Q: What are we starting from?

A: The target is an integrase domain-containing protein from Gammaproteobacteria: SGASRNGTRRAISPEHYEKVMEKARAQDAGLAAALEIARLMGLRSQEAVQSSQSLKTWLKAIERGETRLKVVFGTKGGRPRYTTILDTNAVRKALENALPVAKQRNGKLIDKPDLKT

The starting binder has 72 residues: QEEEESEEEIRRRKQREFYRFLKDLYPSIVEKAEAQGGKDPKLKEIIKILQALIDQIAKLEKEEEEEEEEEQ

Computed backbone of the complex, before any changes:
């Protein structure tokens, strides 16, 4: 069996994902935005919860042509890390969609308790 | 000089992190729904959405394991 076949089949189908995300956006735009950003950027739970603090910074980095974005908030041990962006247009769109929701929700995308005790 | 991850390795790592994110988030949403007595239909739909995503990723990983075993 070919490696390309295994690699392709191990990813969520774009069509299935988008159908689920359409439902998510209808129920909770902030949650949907956080899910999209977490998936595209590979964020940990607390990083995604706190991602609204970085939206503008990440968009500016993308405008400069950067393909590695710095994750500062919610990181394990408080240590900043870089995440590689594979689909810049998708990430830009997700960040642009998240900005108005975060502004409406007093700077938060997800309105839920802290994931860590 | 460190060797960089391939695009496929990056996608797999991000999918695993997303799976972990979903599994961390799911109990928090269930707890919120239980605190409201299960009367918020939006929270019920969100739980279904999270479960659907979790199931999709779990299914993909199981299919990969089965294909590898069949090739032995």
């Amino acid at each position: 069996s070919g490696a390309s076949r295994n690699g392709t089949r191990r990813a969520i189908s774009p069509e299935h994902y988008e159908k689920v995300m359409e439902k998510a956006r209808a129920q909770d735009a902030g949650l949907a935005a956080a899910l999209e950003i977490a998936r595209l950027m590979g964020l940990r739970s607390q990083e995604a919860v706190q991602s609204s603090q970085s939206l503008k910074t990440w968009l500016k980095a993308i405008e400069r042509g950067e393909t590695r974005l710095k994750v500062v908030f919610g990181t394990k041990g408080g240590r900043p890390r870089y995440t590689t962006i594979l689909d810049t247009n998708a990430v830009r769109k997700a960040l642009e969609n998240a900005l108005p929701v975060a502004k409406q929700r007093n700077g938060k995308l997800i309105d839920k308790p802290d994931l860590k005790t | 000089q460190e060797e960089e991850e391939s695009e496929e390795e990056i996608r797999r790592r991000k999918q695993r992190e997303f799976y972990r994110f979903l599994k961390d988030l799911y109990p928090s949403i269930v707890e919120k729904a239980e605190a409201q007595g299960g009367k918020d239909p939006k929270l019920k739909e969100i739980i279904k959405i999270l479960q659907a995503l979790i199931d999709q990723i779990a299914k993909l990983e199981k299919e990969e394991e089965e294909e590898e075993e069949e090739e032995q």

Every structure and binding effect here is computed, with no experimental measurement behind it.

Q: How does it sit?

A: Binder helix 1 lays F18 and F21 against a hydrophobic patch around target L35 and A38. Helix 2 follows target I12, Y17, V20 and Q27. Throughout, swapped residues are the binder's, and the partners they touch are the target's.

Q: The first trial is K14->H. This helix 1 lysine rests against M41 and G42 and hydrogen-bonds to the L40 and T84 backbones. Is the interaction likely to be reinforced?

A: Yes, the predicted gain is large, and it carries forward. Histidine keeps those contacts except the L40 bond. Its compact ring may suit this backbone-lined spot, but the contacts don't explain the gain.

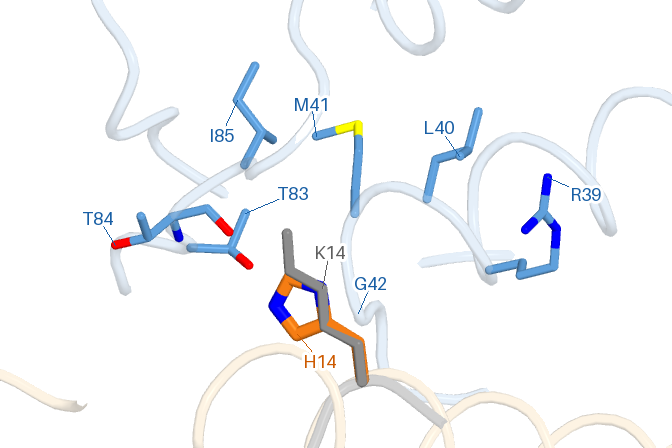
K14->H near target M41, G42 and T84, with the old side chain gray, the new one orange and target residues blue. The close-ups each come from a single predicted structure, whose polar contacts are dashed; the description keeps to bonds found in a majority of the models.

Q: E31, in helix 1, only grazes K116. Would I regret ordering E31->R?

A: Not really; predicted binding is about unchanged. Arginine finds no lasting partner, and the swap is dropped.

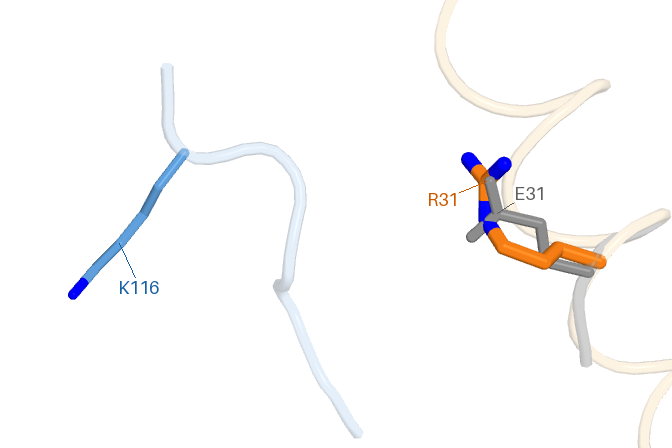
E31->R near target K116.

Q: Next is E7->Y + E17->N + I29->F + E31->R, all in helix 1. E7 touches L86, E17 brushes G42 through R44, I29 has no steady partner, and E31 grazes K116. Where does this stand against the best design so far?

A: Ahead in predicted binding, so all four carry forward. Y7 still touches L86, F29 reaches L31, and N17 and R31 hydrogen-bond to the G42 and D114 backbones, respectively. Added packing and backbone bonds may help, but no swap can claim the credit.

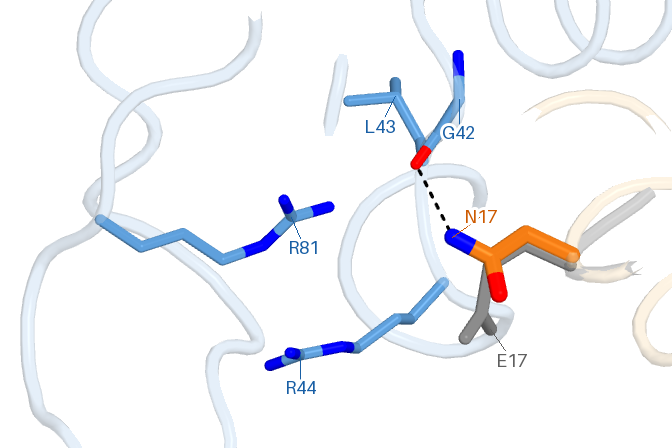
E17->N near target G42, L43, R44 and R81.

Q: Does F21->Y + L25->F + R31->Q + E67->Q enhance binding? F21 fills the L35 patch, L25 skims L31, R31 bonds to D114, and E67, in helix 2, forms salt bridges with R9 and R10.

A: No, predicted binding falls sharply, and the pose shifts. Y21 stays on the patch but loses I110, F25 meets L31, and the D114 bond and both bridges vanish. Those losses or crowding could be responsible.

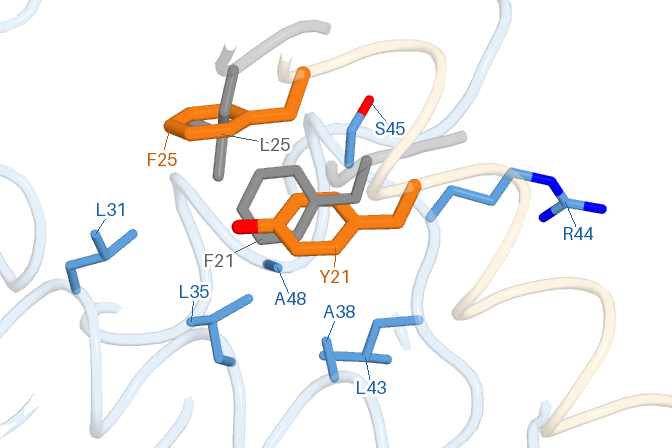
F21->Y + L25->F near target L31, L35, A38 and S45.

Q: L60, in helix 2, leans on T8, R10 and I12. Is L60->V likely to reinforce the interaction?

A: No, it is likely left as is. Valine loses T8 but keeps R10 and I12, which apparently suffices.

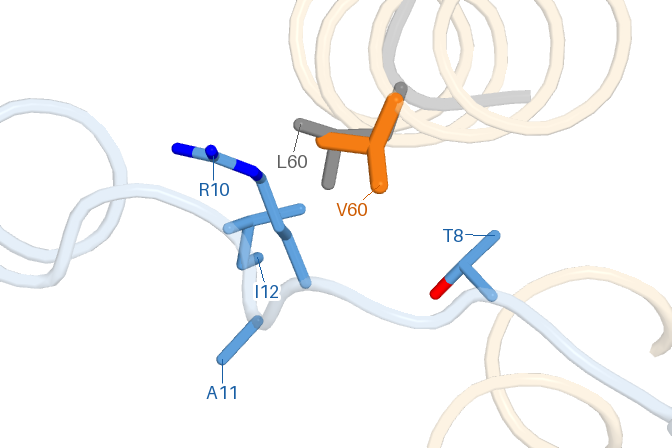
L60->V near target T8, R10 and I12.

Q: E64, a turn further along, touches T8 and holds R9 by a salt bridge and a backbone bond. Would I regret E64->L?

A: Not really; modelled binding hardly moves. Leucine trades those contacts for packing against R10, suggesting the bridge is dispensable.

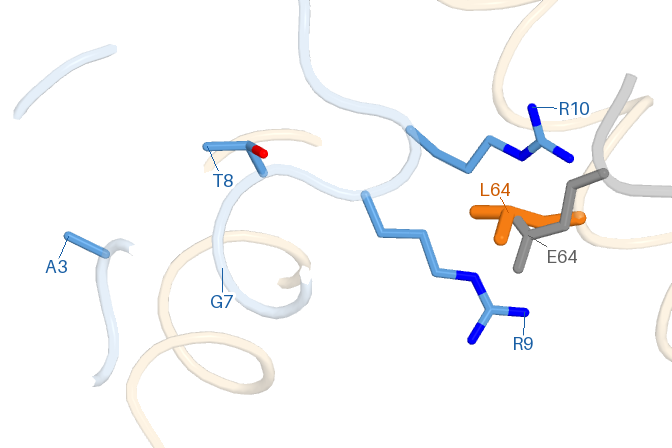
E64->L near target T8, R9 and R10.

Q: F21 contacts L35, A38, S45, A48 and I110. Where does F21->L stand?

A: Level with the best design so far, by prediction. Leucine retains L35, S45 and A48, so an aromatic ring seems optional.

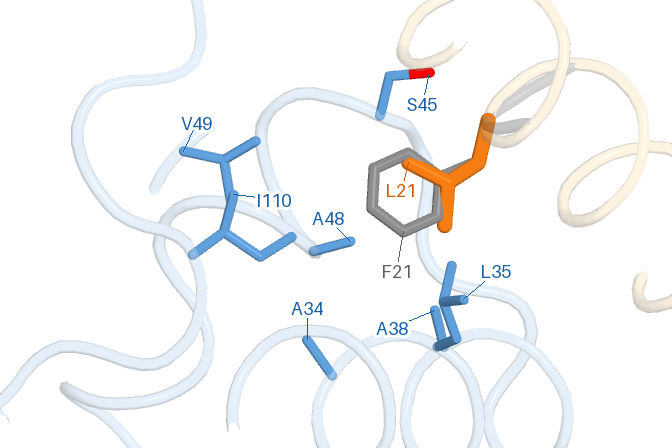
F21->L near target L35, A38, S45, A48 and I110.

Q: E4, in the binder's opening loop, has no steady partner. Does E4->Y enhance binding?

A: No, computed binding is essentially unaltered. Tyrosine finds no partner either, probably being too far away.

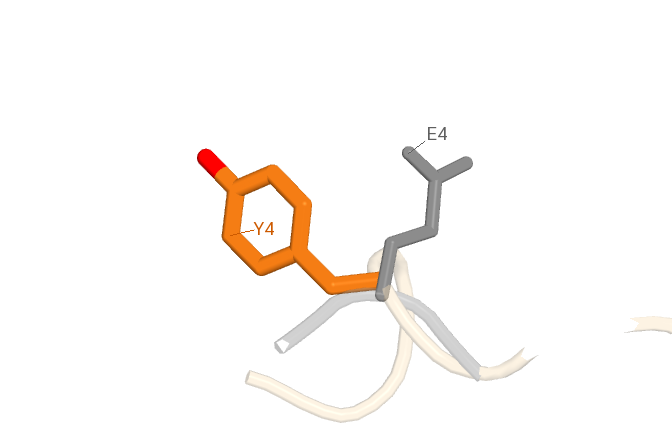
E4->Y, with no target residue close enough to draw.

Q: H14 sits against M41 and G42 and bonds to the T84 backbone. Is H14->T likely to reinforce the interaction?

A: No, it is likely undermined. Threonine keeps only G42 and is probably too short to reach M41 and T84.

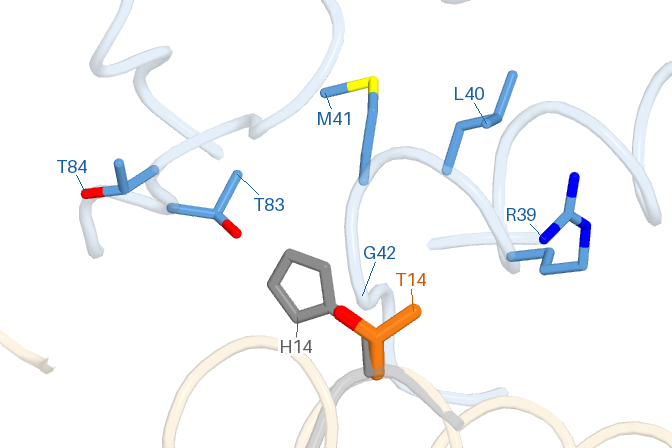
H14->T near target M41, G42 and T84.

Q: Would I regret R12->H + Q15->W + D24->E + E45->M? In helix 1, R12 lies along G7 through R9, Q15 hydrogen-bonds to T8 and the R10 and I12 backbones, and D24 bonds to S45. In helix 2, E45 touches Q27.

A: Probably; predicted binding gets worse. H12 keeps only T8, while E24 and M45 retain their partners. W15 presses on A11, I12 and R39 without glutamine's hydrogen bonds, a plausible but unisolated cause.

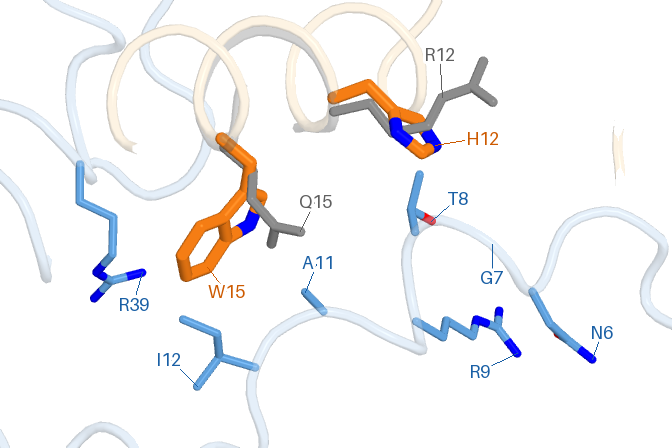
Q15->W + R12->H near target T8, A11, I12 and R39.

Q: Where does R12->Y + F29->A + E45->L + Q56->Y stand? R12 lines G7 through R9, F29 touches L31, E45 meets Q27, and Q56, in helix 2, rests on H16.

A: About level in the predictions. Y12 keeps T8 and R9, L45 keeps Q27, and A29 loses contact. Y56 adds I12 and a bond to the S13 backbone, so gains and losses may cancel.

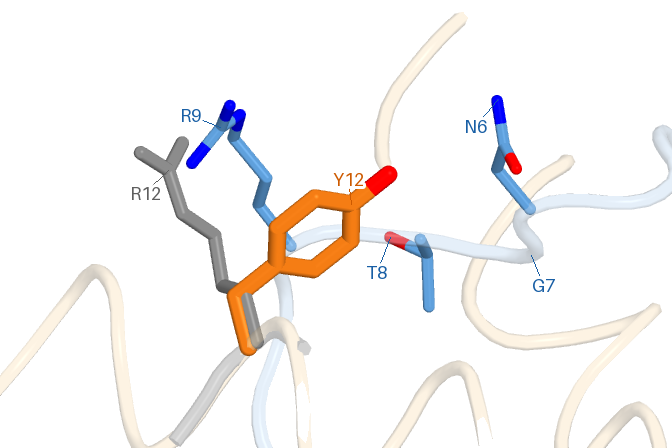
R12->Y near target G7, T8 and R9.

Q: Does K42->G + E45->R + A52->R + E67->D, all in helix 2, enhance binding? K42 bonds to the Q27 backbone, E45 touches Q27, A52 meets V20, and E67 bridges to R9 and R10.

A: No, predicted binding stays about the same. R45 and R52 keep their partners, though R52 nears the like-charged K23. G42 on the binder loses the bond and D67 the bridges, so neither seems essential.

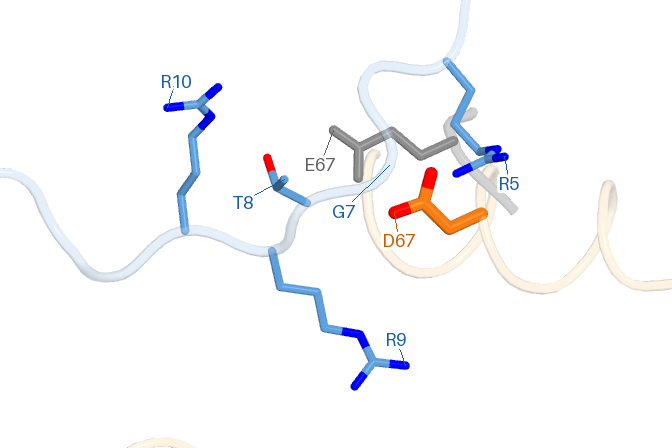
E67->D near target R9 and R10.

Q: Q56 rests on H16. Is Q56->N likely to reinforce the interaction?

A: No, it is likely left as is. The shorter amide still reaches H16, apparently doing the same job.

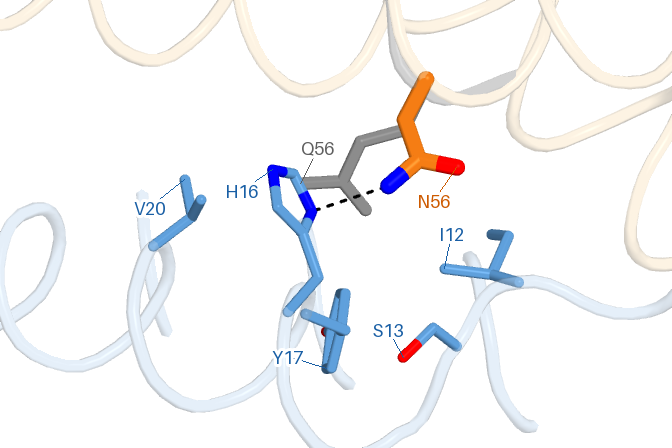
Q56->N near target H16.

Q: Would I regret R12->I + Q15->T + I46->F + E64->L? R12, Q15 and E64 engage the target's T8 loop, and I46, in helix 2, touches L31.

A: Probably; modelled binding weakens. F46 spreads onto K23, A24 and Q27, but the binder's I12 and L64 lose contact, and T15 merely touches target I12. Losing glutamine's hydrogen bonds is again a suspect.

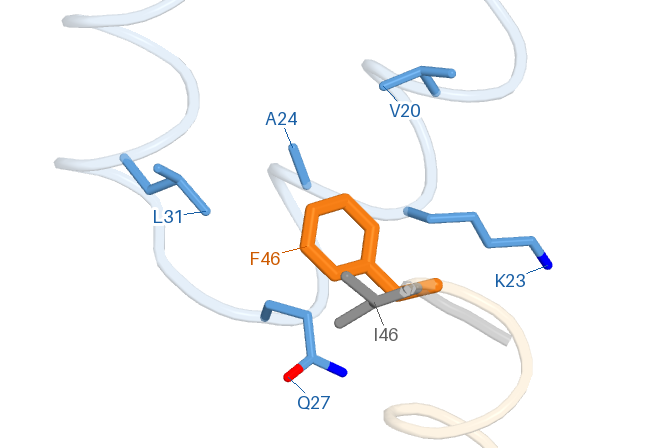
I46->F near target K23, A24, Q27 and L31, with the old binder laid onto the new pose.

Q: R12 runs along G7, T8 and R9. Where does R12->I alone stand?

A: Level in predicted binding. Isoleucine covers the same stretch, so the charge seems unnecessary, and this swap alone doesn't account for the previous decline.

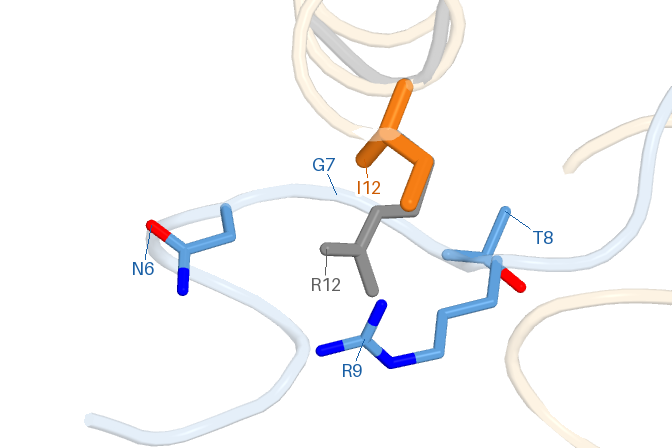
R12->I near target G7, T8 and R9.

Q: Does R11->L + R31->H + K42->A + E64->A enhance binding? R11, in helix 1, bonds to the T8 and R9 backbones. R31, K42 and E64 bond to those of D114, Q27 and R9, respectively.

A: No, it is predicted to reduce binding. All those bonds disappear, with L11 touching L86 and A64 touching R10 instead. Variants lacking the bonds at 42 or 64 hold level, so suspicion falls on 11, 31 or the combined loss.

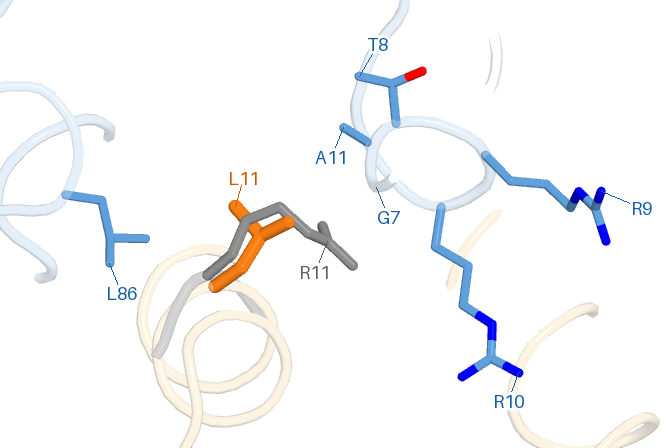
R11->L near target T8, R9, A11 and L86.

Q: Is F18->L + S28->N + L53->K + I57->R likely to reinforce the interaction? F18 nestles among I12, Y17, L35 and R39, and S28, also in helix 1, bonds to the D114 backbone. In helix 2, L53 covers Y17 and V20, and I57 touches I12.

A: No, it is likely badly undermined, and the pose moves. L18 keeps only R39, N28 loses the bond, K53 shifts to I12, and R57 loses contact. Shrinking the ring while bringing charges onto a hydrophobic surface probably disrupts the core.

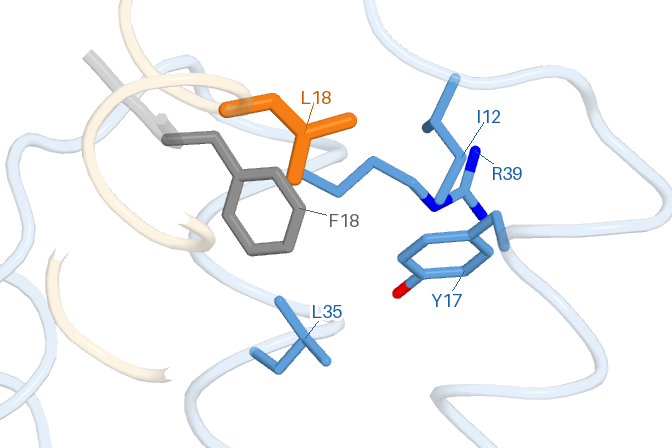
F18->L near target I12, Y17, L35 and R39.

Q: Which design comes out best?

A: The one from the third trial, carrying E7->Y + K14->H + E17->N + I29->F + E31->R. It is predicted to bind far better than the start: QEEEESYEEIRRRHQRNFYRFLKDLYPSFVRKAEAQGGKDPKLKEIIKILQALIDQIAKLEKEEEEEEEEEQ

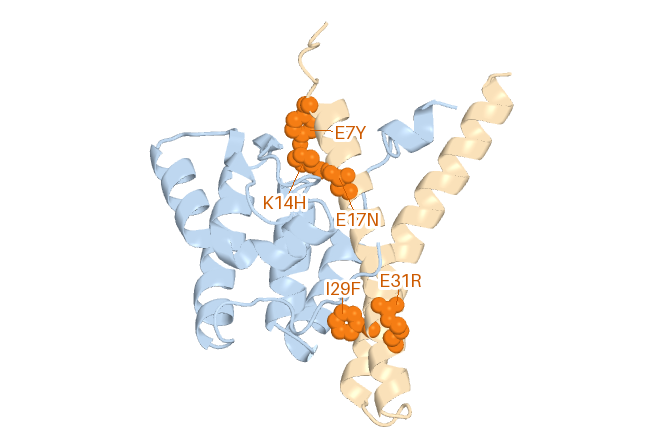
The final complex, with the target pale blue, the binder pale orange and the changed side chains as orange spheres.

Q: What does this target want from a binder?

A: The predictions most clearly favor histidine at binder position 14, against target M41, G42 and T84, over lysine or threonine. They also favor a hydrophobic core of binder F18, L53 and I57 over target I12, Y17, V20 and L35, with phenylalanine or leucine at 21. Around it, they lean toward side chains that hydrogen-bond to target loop backbones: binder R11, Q15, N17 and R31. Evidence for those and for F18, L53 and I57 comes only from combined swaps.

Binder positions 4, 12, 56, 60 and 64 tolerate the single swaps tried, without predicted gain. Avoid shortening position 14, putting charges in the core, or stripping several backbone bonds at once.